# Antibody Fv edits against a DSP1-like protein

The target was the high mobility group protein DSP1-like from Rhagoletis, possibly a single domain of it.

Target sequence: MDPIAPKRSLSAFFWFCNEERSKVKAANPEYGFGDIAKELGRKWSNVDPEVKQRYVLLAEKDKARYDREMTEFKTSGKIPTK

Starting Fv, numbered sequentially along each chain: VH: EVQLQESGAELMKPGASVKISCKATGYTITDYFMEWIKQRPGHSLEWIGEINFELEAAYYNEKVKGKVTFTADASSNTAYMQLSSLTSEDSAVYYCARDDGYDDYWGQGTTLTVSS VL: DIELTQSPATLSVTPGDSVSLSCRASQSVSFTLHWYQQKSHESPRLLIKYAKILASGIPSRFSGSGSGTDFTLSINSVETEDFGVYFCQQANNHPFTFGGGTKLDIK

Predicted structure:
Amino acid sequence: MDPIAPKRSLSAFFWFCNEERSKVKAANPEYGFGDIAKELGRKWSNVDPEVKQRYVLLAEKDKARYDREMTEFKTSGKIPTK
Amino acid sequence: EVQLQESGAELMKPGASVKISCKATGYTITDYFMEWIKQRPGHSLEWIGEINFELEAAYYNEKVKGKVTFTADASSNTAYMQLSSLTSEDSAVYYCARDDGYDDYWGQGTTLTVSS
Amino acid sequence: DIELTQSPATLSVTPGDSVSLSCRASQSVSFTLHWYQQKSHESPRLLIKYAKILASGIPSRFSGSGSGTDFTLSINSVETEDFGVYFCQQANNHPFTFGGGTKLDIK
């Protein structure tokens, strides 16, 4: 059995990107991948601190999920099955 | 089975731009973060940033803000890092690496030499 | 940025000796600290992930311990193939950072 490692948690920035990328694409239909990534970085640099704090909370919850799943994964990988 | 193959060494003049490629085989680049790391001769490793291909988003180390751009081509399963406005400080070996939470896979490194 | 301080900078040992390499973080990185080995003209090689987990294919003479701010890589009975530079890396907070390295010289 090849267990699948847990998906890495997203930072506050990447949670922001997850929610904002479609808006950036819609406002800038000519943008390629690199242009979208740069615009998201610019928007994050200017984000309101209260909005930023919401994404920090999402990131903390996701990190807790990752830590829990990773603990289970390490236990499964270390304990031999018959 | 997982491999990251970087483009070959580059010799560049100050002020130019260069694009380093990282072709993945044995997995789909959209499934993982990709890390980019710089190592100047005789120095430690320096994290440049990471990209999540599914989110079309990248986090850049503040130290490289404005110099580095990550891109990708899903059809060729290849990631790219572009460096602009090259200076001698950009002379280094550049690595791409996949972080899967349990194991790492590293490219062989691309040596960039910037000399006037 | 979280600064990682590795000590000693250089360590000279005889094969068969046991050694400990230190990595200290300027603030807590929880368990999210990794250890790499790099030999001349090679890519880094992952040794230990999440402070304590031995990477695939790494000999059991390598082990890791610590959490928060203090971390240790231990090599029991150093072999001639262990010559190289050892780096720690934190991946708890952006930007991820590496330590300055410890060079292990074999006498």

All structures and effects described here came from computer modelling, not measurement.

## Light-chain H94Y

The H94Y mutant was predicted to bind more strongly than the starting design and became the baseline. In CDR-L3, histidine had rested against target Phe14. Tyrosine instead met target Ser11 and hydrogen-bonded to it, suggesting that its longer reach and hydroxyl suited this spot.

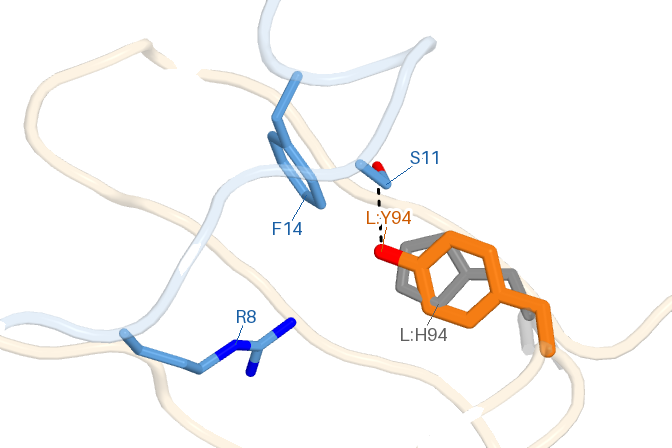
Light-chain H94Y near target Arg8, Ser11 and Phe14, with the old side chain gray, the new one orange and target residues blue. In every panel, a dashed line is a polar contact in that particular model; a bond that most other predictions lack is treated as absent in the text.

## Heavy-chain E54K and light-chain T32Y

Together, E54K and T32Y were a predicted improvement, and both were kept. Threonine in CDR-L1 had only grazed target Lys63, whereas tyrosine lay against target Lys63, Tyr66 and Asp67 and hydrogen-bonded to Asp67. Lys54 in CDR-H2 retained a backbone hydrogen bond to target Arg21 but brought positive charge near target Lys7. The tyrosine offered the clearer explanation, though neither edit was tested alone.

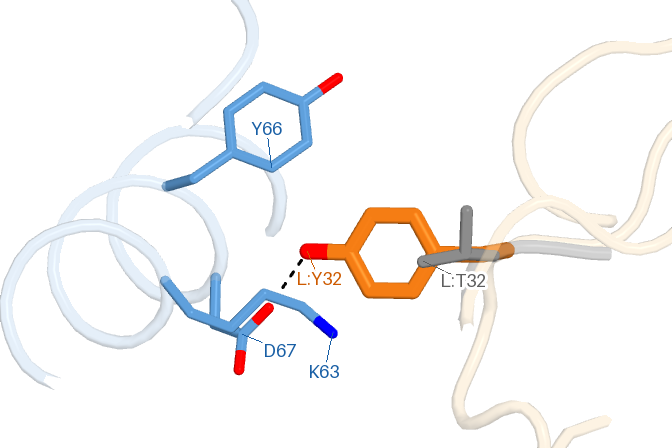
Light-chain T32Y with target Lys63, Tyr66 and Asp67.

## Heavy-chain F53I and light-chain I53W

With F53I and I53W, the Fv was expected to bind much as before, so the baseline stood. Isoleucine in CDR-H2 took over phenylalanine's contact with target Phe33. Tryptophan in CDR-L2 still touched target Lys74 but lost target Phe73, so its extra bulk brought no evident benefit.

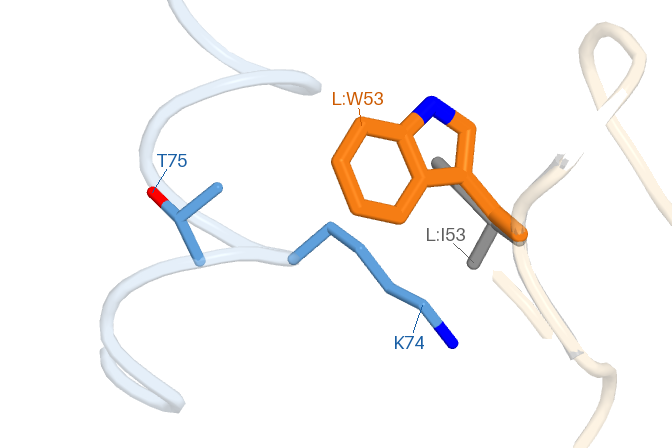
Light-chain I53W near target Lys74 and Thr75, with the old binder laid onto the new pose.

## Heavy-chain Y59F and light-chain F31L

The outcome of Y59F with F31L was no real change in predicted binding, and neither was kept. Phenylalanine in CDR-H2 covered target Phe13 and Phe14 as tyrosine had, suggesting a dispensable hydroxyl. Leucine in CDR-L1 gave up the ring's contacts with target Asp67, Met70 and Lys74 at no apparent net cost.

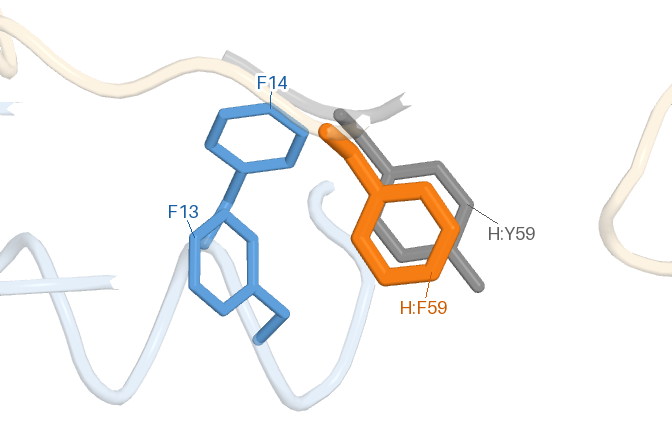
Heavy-chain Y59F beside target Phe13 and Phe14.

## Heavy-chain Y59M and light-chain K52D

The mutant combining Y59M and K52D was a stronger predicted binder and became the baseline. Lysine in CDR-L2 had found no stable partner, but aspartate formed a salt bridge with target Lys74, a plausible source of the gain. Methionine held target Phe14 and released Phe13. Elsewhere, heavy-chain Asp31 and Asp100 reached target Lys7, and heavy-chain Asp99 paired with target Arg8.

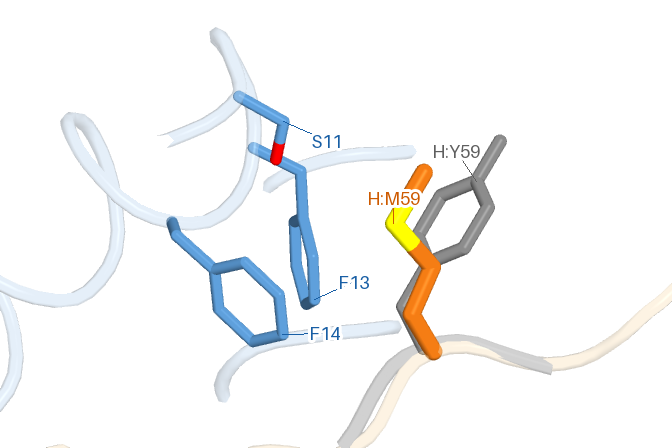
Heavy-chain Y59M with target Ser11, Phe13 and Phe14.

## Light-chain S56I and N92D

S56I with N92D amounted to a neutral change in the model and was set aside. Isoleucine in CDR-L2 touched target Asp2, where serine had made no lasting contact. In CDR-L3, aspartate turned a hydrogen bond with target Lys63 into a salt bridge, perhaps merely exchanging one adequate polar contact for another.

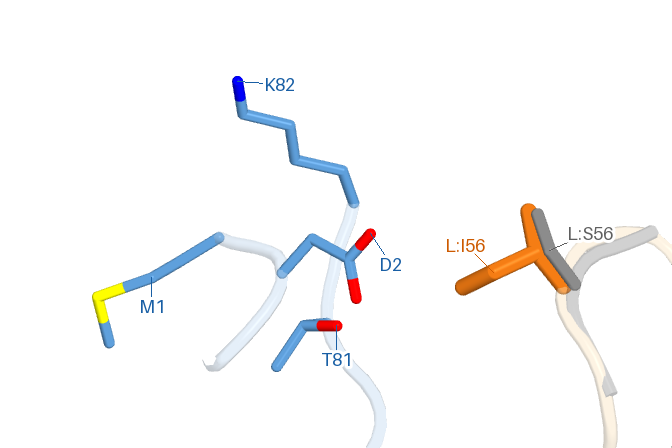
Light-chain S56I near target Met1, Asp2, Thr81 and Lys82.

## Light-chain F96Y

With F96Y, predicted binding stayed about level, and the baseline was retained. The CDR-L3 phenylalanine had leaned on target Arg8, while tyrosine hydrogen-bonded to it. That arginine already had acidic heavy-chain partners, so another polar contact may have added little.

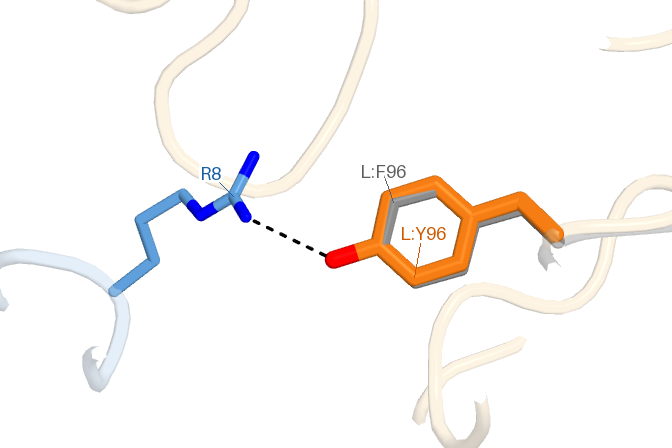
Light-chain F96Y beside target Arg8.

## Heavy-chain F33R and G101A

F33R and G101A produced no real shift in computed binding and were dropped. Phenylalanine in CDR-H1 had contacted target Arg8, Leu10 and Phe14. Arginine lost the leucine and phenylalanine and set like charge beside Arg8, but hydrogen-bonded to the target backbone at Arg8 and Ser9. Alanine in CDR-H3 reached target Phe73, where glycine had only brushed Arg8 and Tyr66. Gains and losses may have cancelled.

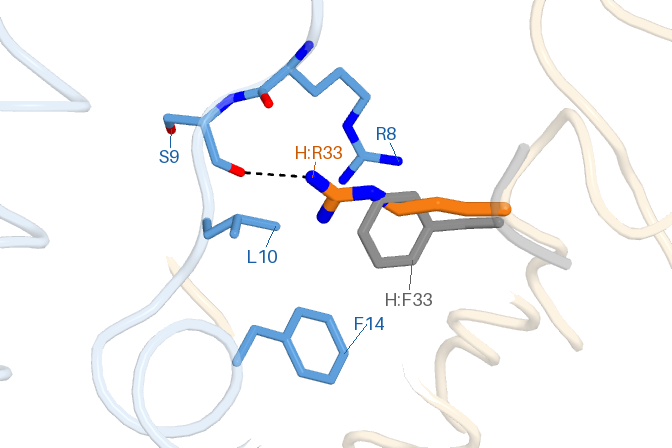
Heavy-chain F33R with target Arg8, Ser9, Leu10 and Phe14.

## Light-chain Y32K and I53N

The Y32K and I53N mutant was predicted to bind more weakly than the baseline and was discarded. Lysine kept contact with target Tyr66 and replaced tyrosine's hydrogen bonding to target Asp67 with a salt bridge, but sat near the like-charged target Lys63. Asparagine traded nonpolar contact with target Phe73 for a hydrogen bond to Lys74. Either edit could have been responsible.

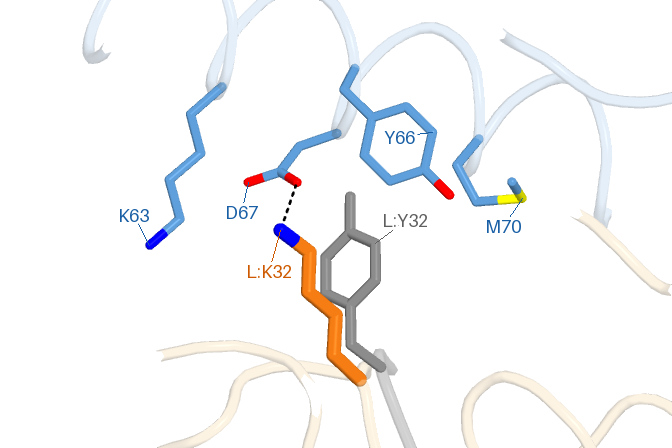
Light-chain Y32K among target Lys63, Tyr66, Asp67 and Met70.

## Light-chain D52M

D52M was a predicted setback, so aspartate stayed. Methionine still touched target Lys74 but could not form the salt bridge, and heavy-chain contacts with target Lys7 also disappeared. This lone edit pointed to a preference for negative charge here, since contact alone did not suffice.

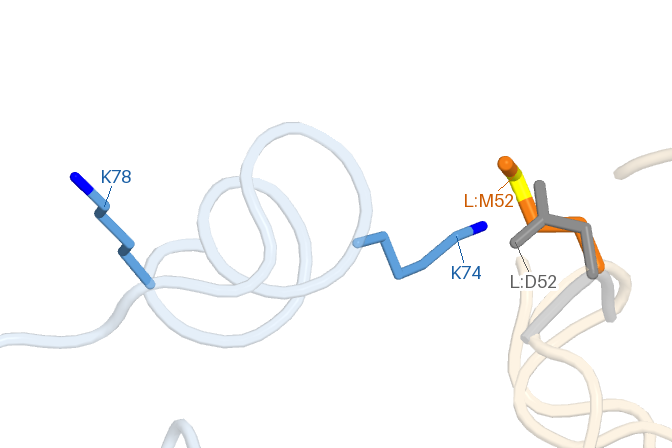
Light-chain D52M near target Lys74 and Lys78.

## Heavy-chain K54E and light-chain I53F

With K54E and I53F, the Fv was expected to bind less tightly, and the baseline held. Glutamate preserved the backbone hydrogen bond to target Arg21, and phenylalanine met target Phe73 as isoleucine had. These local contacts did not explain the decline, although heavy-chain contacts with target Lys7 were again lost.

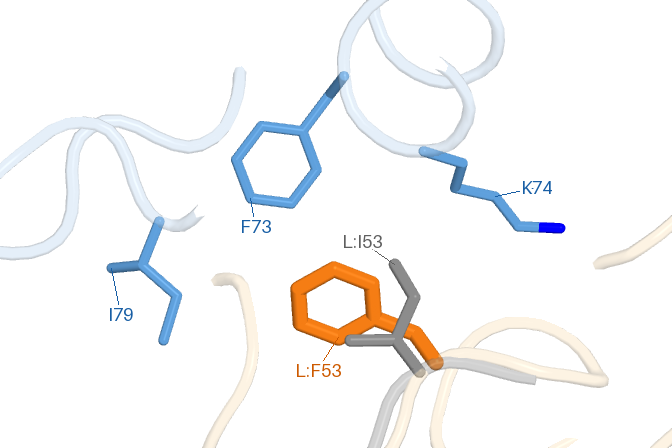
Light-chain I53F with target Phe73, Lys74 and Ile79.

## Heavy-chain K54D and light-chain F31L

The outcome of K54D with F31L was a predicted loss of binding, and neither went forward. Aspartate kept the backbone bond to target Arg21, and leucine this time maintained contact with target Met70 and Lys74. Heavy-chain Asp99, however, lost its salt bridge to target Arg8. F31L had earlier appeared in a neutral pair, which cast suspicion on the acid at heavy-chain position 54 without isolating it.

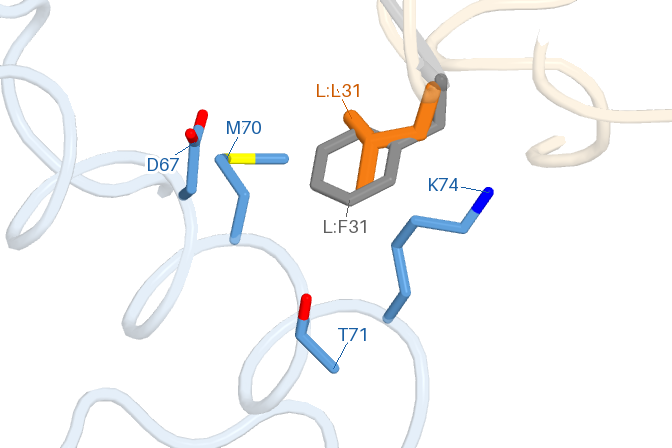
Light-chain F31L with target Asp67, Met70, Thr71 and Lys74.

## Heavy-chain E50K and F53G

The E50K and F53G mutant was a far weaker predicted binder and was rejected. The model could not place it reliably, leaving its contacts unknown. In CDR-H2, Glu50 had formed a salt bridge with target Arg8 and touched Phe14, while Phe53 had only skimmed target Phe33. Charge reversal beside Arg8 was the likelier cause, though glycine could also have loosened the loop.

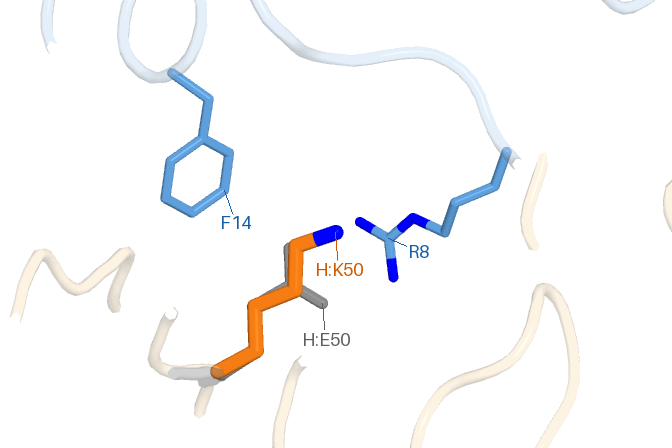
Heavy-chain E50K near target Arg8 and Phe14, with the mutant laid onto the earlier design's pose.

## Light-chain Y32V and D52K

Y32V with D52K was a large predicted setback and was not adopted. Valine scarcely reached target Tyr66 and could not hydrogen-bond to Asp67 as tyrosine had. Lysine forfeited the salt bridge to target Lys74 and found no replacement. Losing both light-chain anchors probably accounted for the size of the drop.

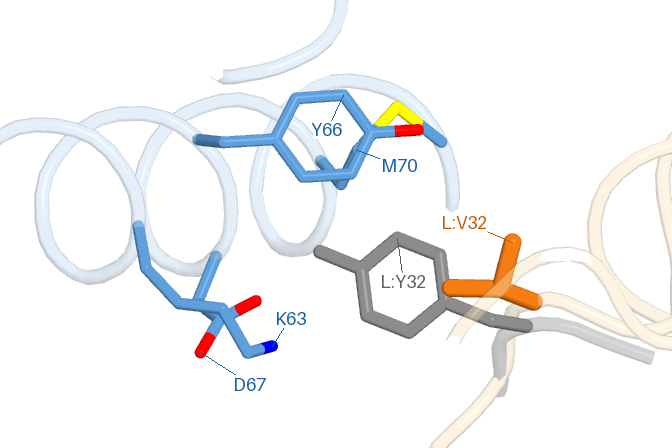
Light-chain Y32V with target Lys63, Tyr66, Asp67 and Met70.

## Heavy-chain T30K and M59Y

With T30K and M59Y, the Fv was predicted to bind about as well as the baseline, which remained. Neither residue at CDR-H1 position 30 engaged the target steadily, and tyrosine regained target Phe13 alongside Phe14. This suggested that light-chain K52D, rather than heavy-chain Y59M, had driven their joint gain. Heavy-chain contacts with target Lys7 vanished here too, so their loss did not reliably signal a setback.

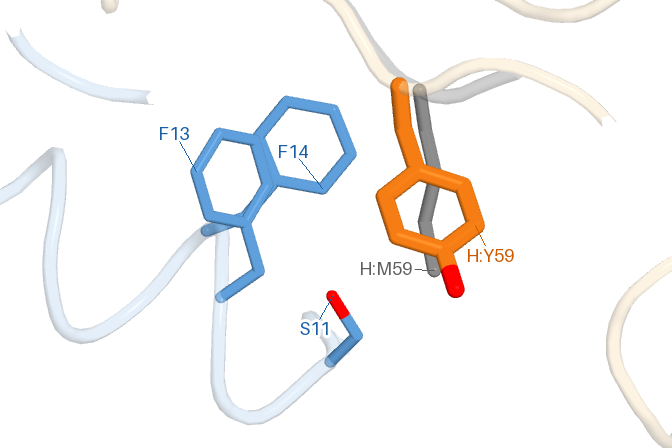
Heavy-chain M59Y beside target Ser11, Phe13 and Phe14.

## Light-chain F96M

F96M made no real difference to predicted binding and was not kept. Methionine made only glancing contact with target Arg8, suggesting that the ring it replaced was not essential.

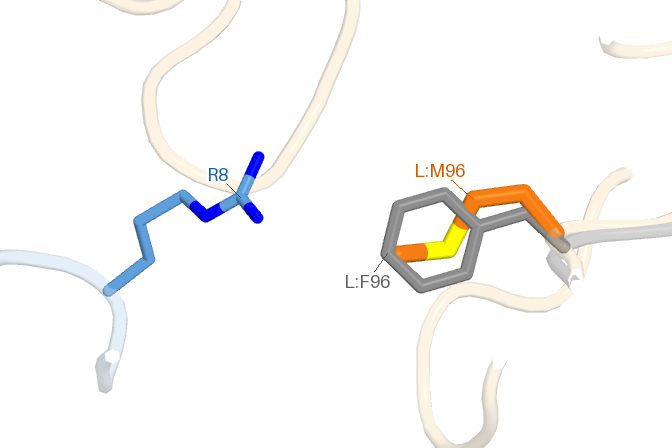
Light-chain F96M beside target Arg8.

## The final design and what the target favored

The best design carried heavy-chain E54K and Y59M with light-chain T32Y, K52D and H94Y. It had a confidently modelled interface and was predicted to bind far better than the starting Fv.

Final sequence: VH: EVQLQESGAELMKPGASVKISCKATGYTITDYFMEWIKQRPGHSLEWIGEINFKLEAAMYNEKVKGKVTFTADASSNTAYMQLSSLTSEDSAVYYCARDDGYDDYWGQGTTLTVSS VL: DIELTQSPATLSVTPGDSVSLSCRASQSVSFYLHWYQQKSHESPRLLIKYADILASGIPSRFSGSGSGTDFTLSINSVETEDFGVYFCQQANNYPFTFGGGTKLDIK

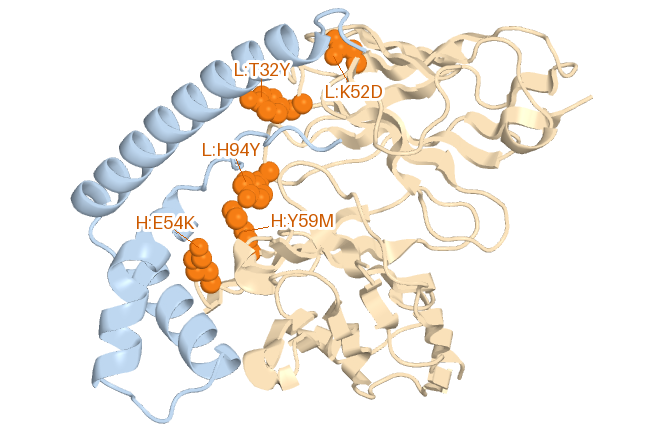
The final complex, with the target pale blue, the binder pale orange and side chains changed from the start as orange spheres.

The predictions favored acids facing target Arg8, supplied by heavy-chain Glu35, Glu50 and Asp99, and an acid at light-chain position 52 facing target Lys74. They also favored tyrosine at light-chain position 32, against target Tyr66 and Asp67, and at light-chain position 94, which hydrogen-bonded to target Arg8 in the final model.

Heavy-chain Phe33, Leu55, Ala57 and Met59 gave target Phe14 nonpolar cover, and heavy-chain Glu56 paired with target Arg21 and Lys25. Heavy-chain position 59 and light-chain position 96 accepted methionine, phenylalanine or tyrosine.

The clearest change to avoid was removing the charge of light-chain Asp52. On the weaker evidence of paired edits, the predictions also disfavored lysine at heavy-chain position 50, acids at heavy-chain position 54, and valine or lysine at light-chain position 32.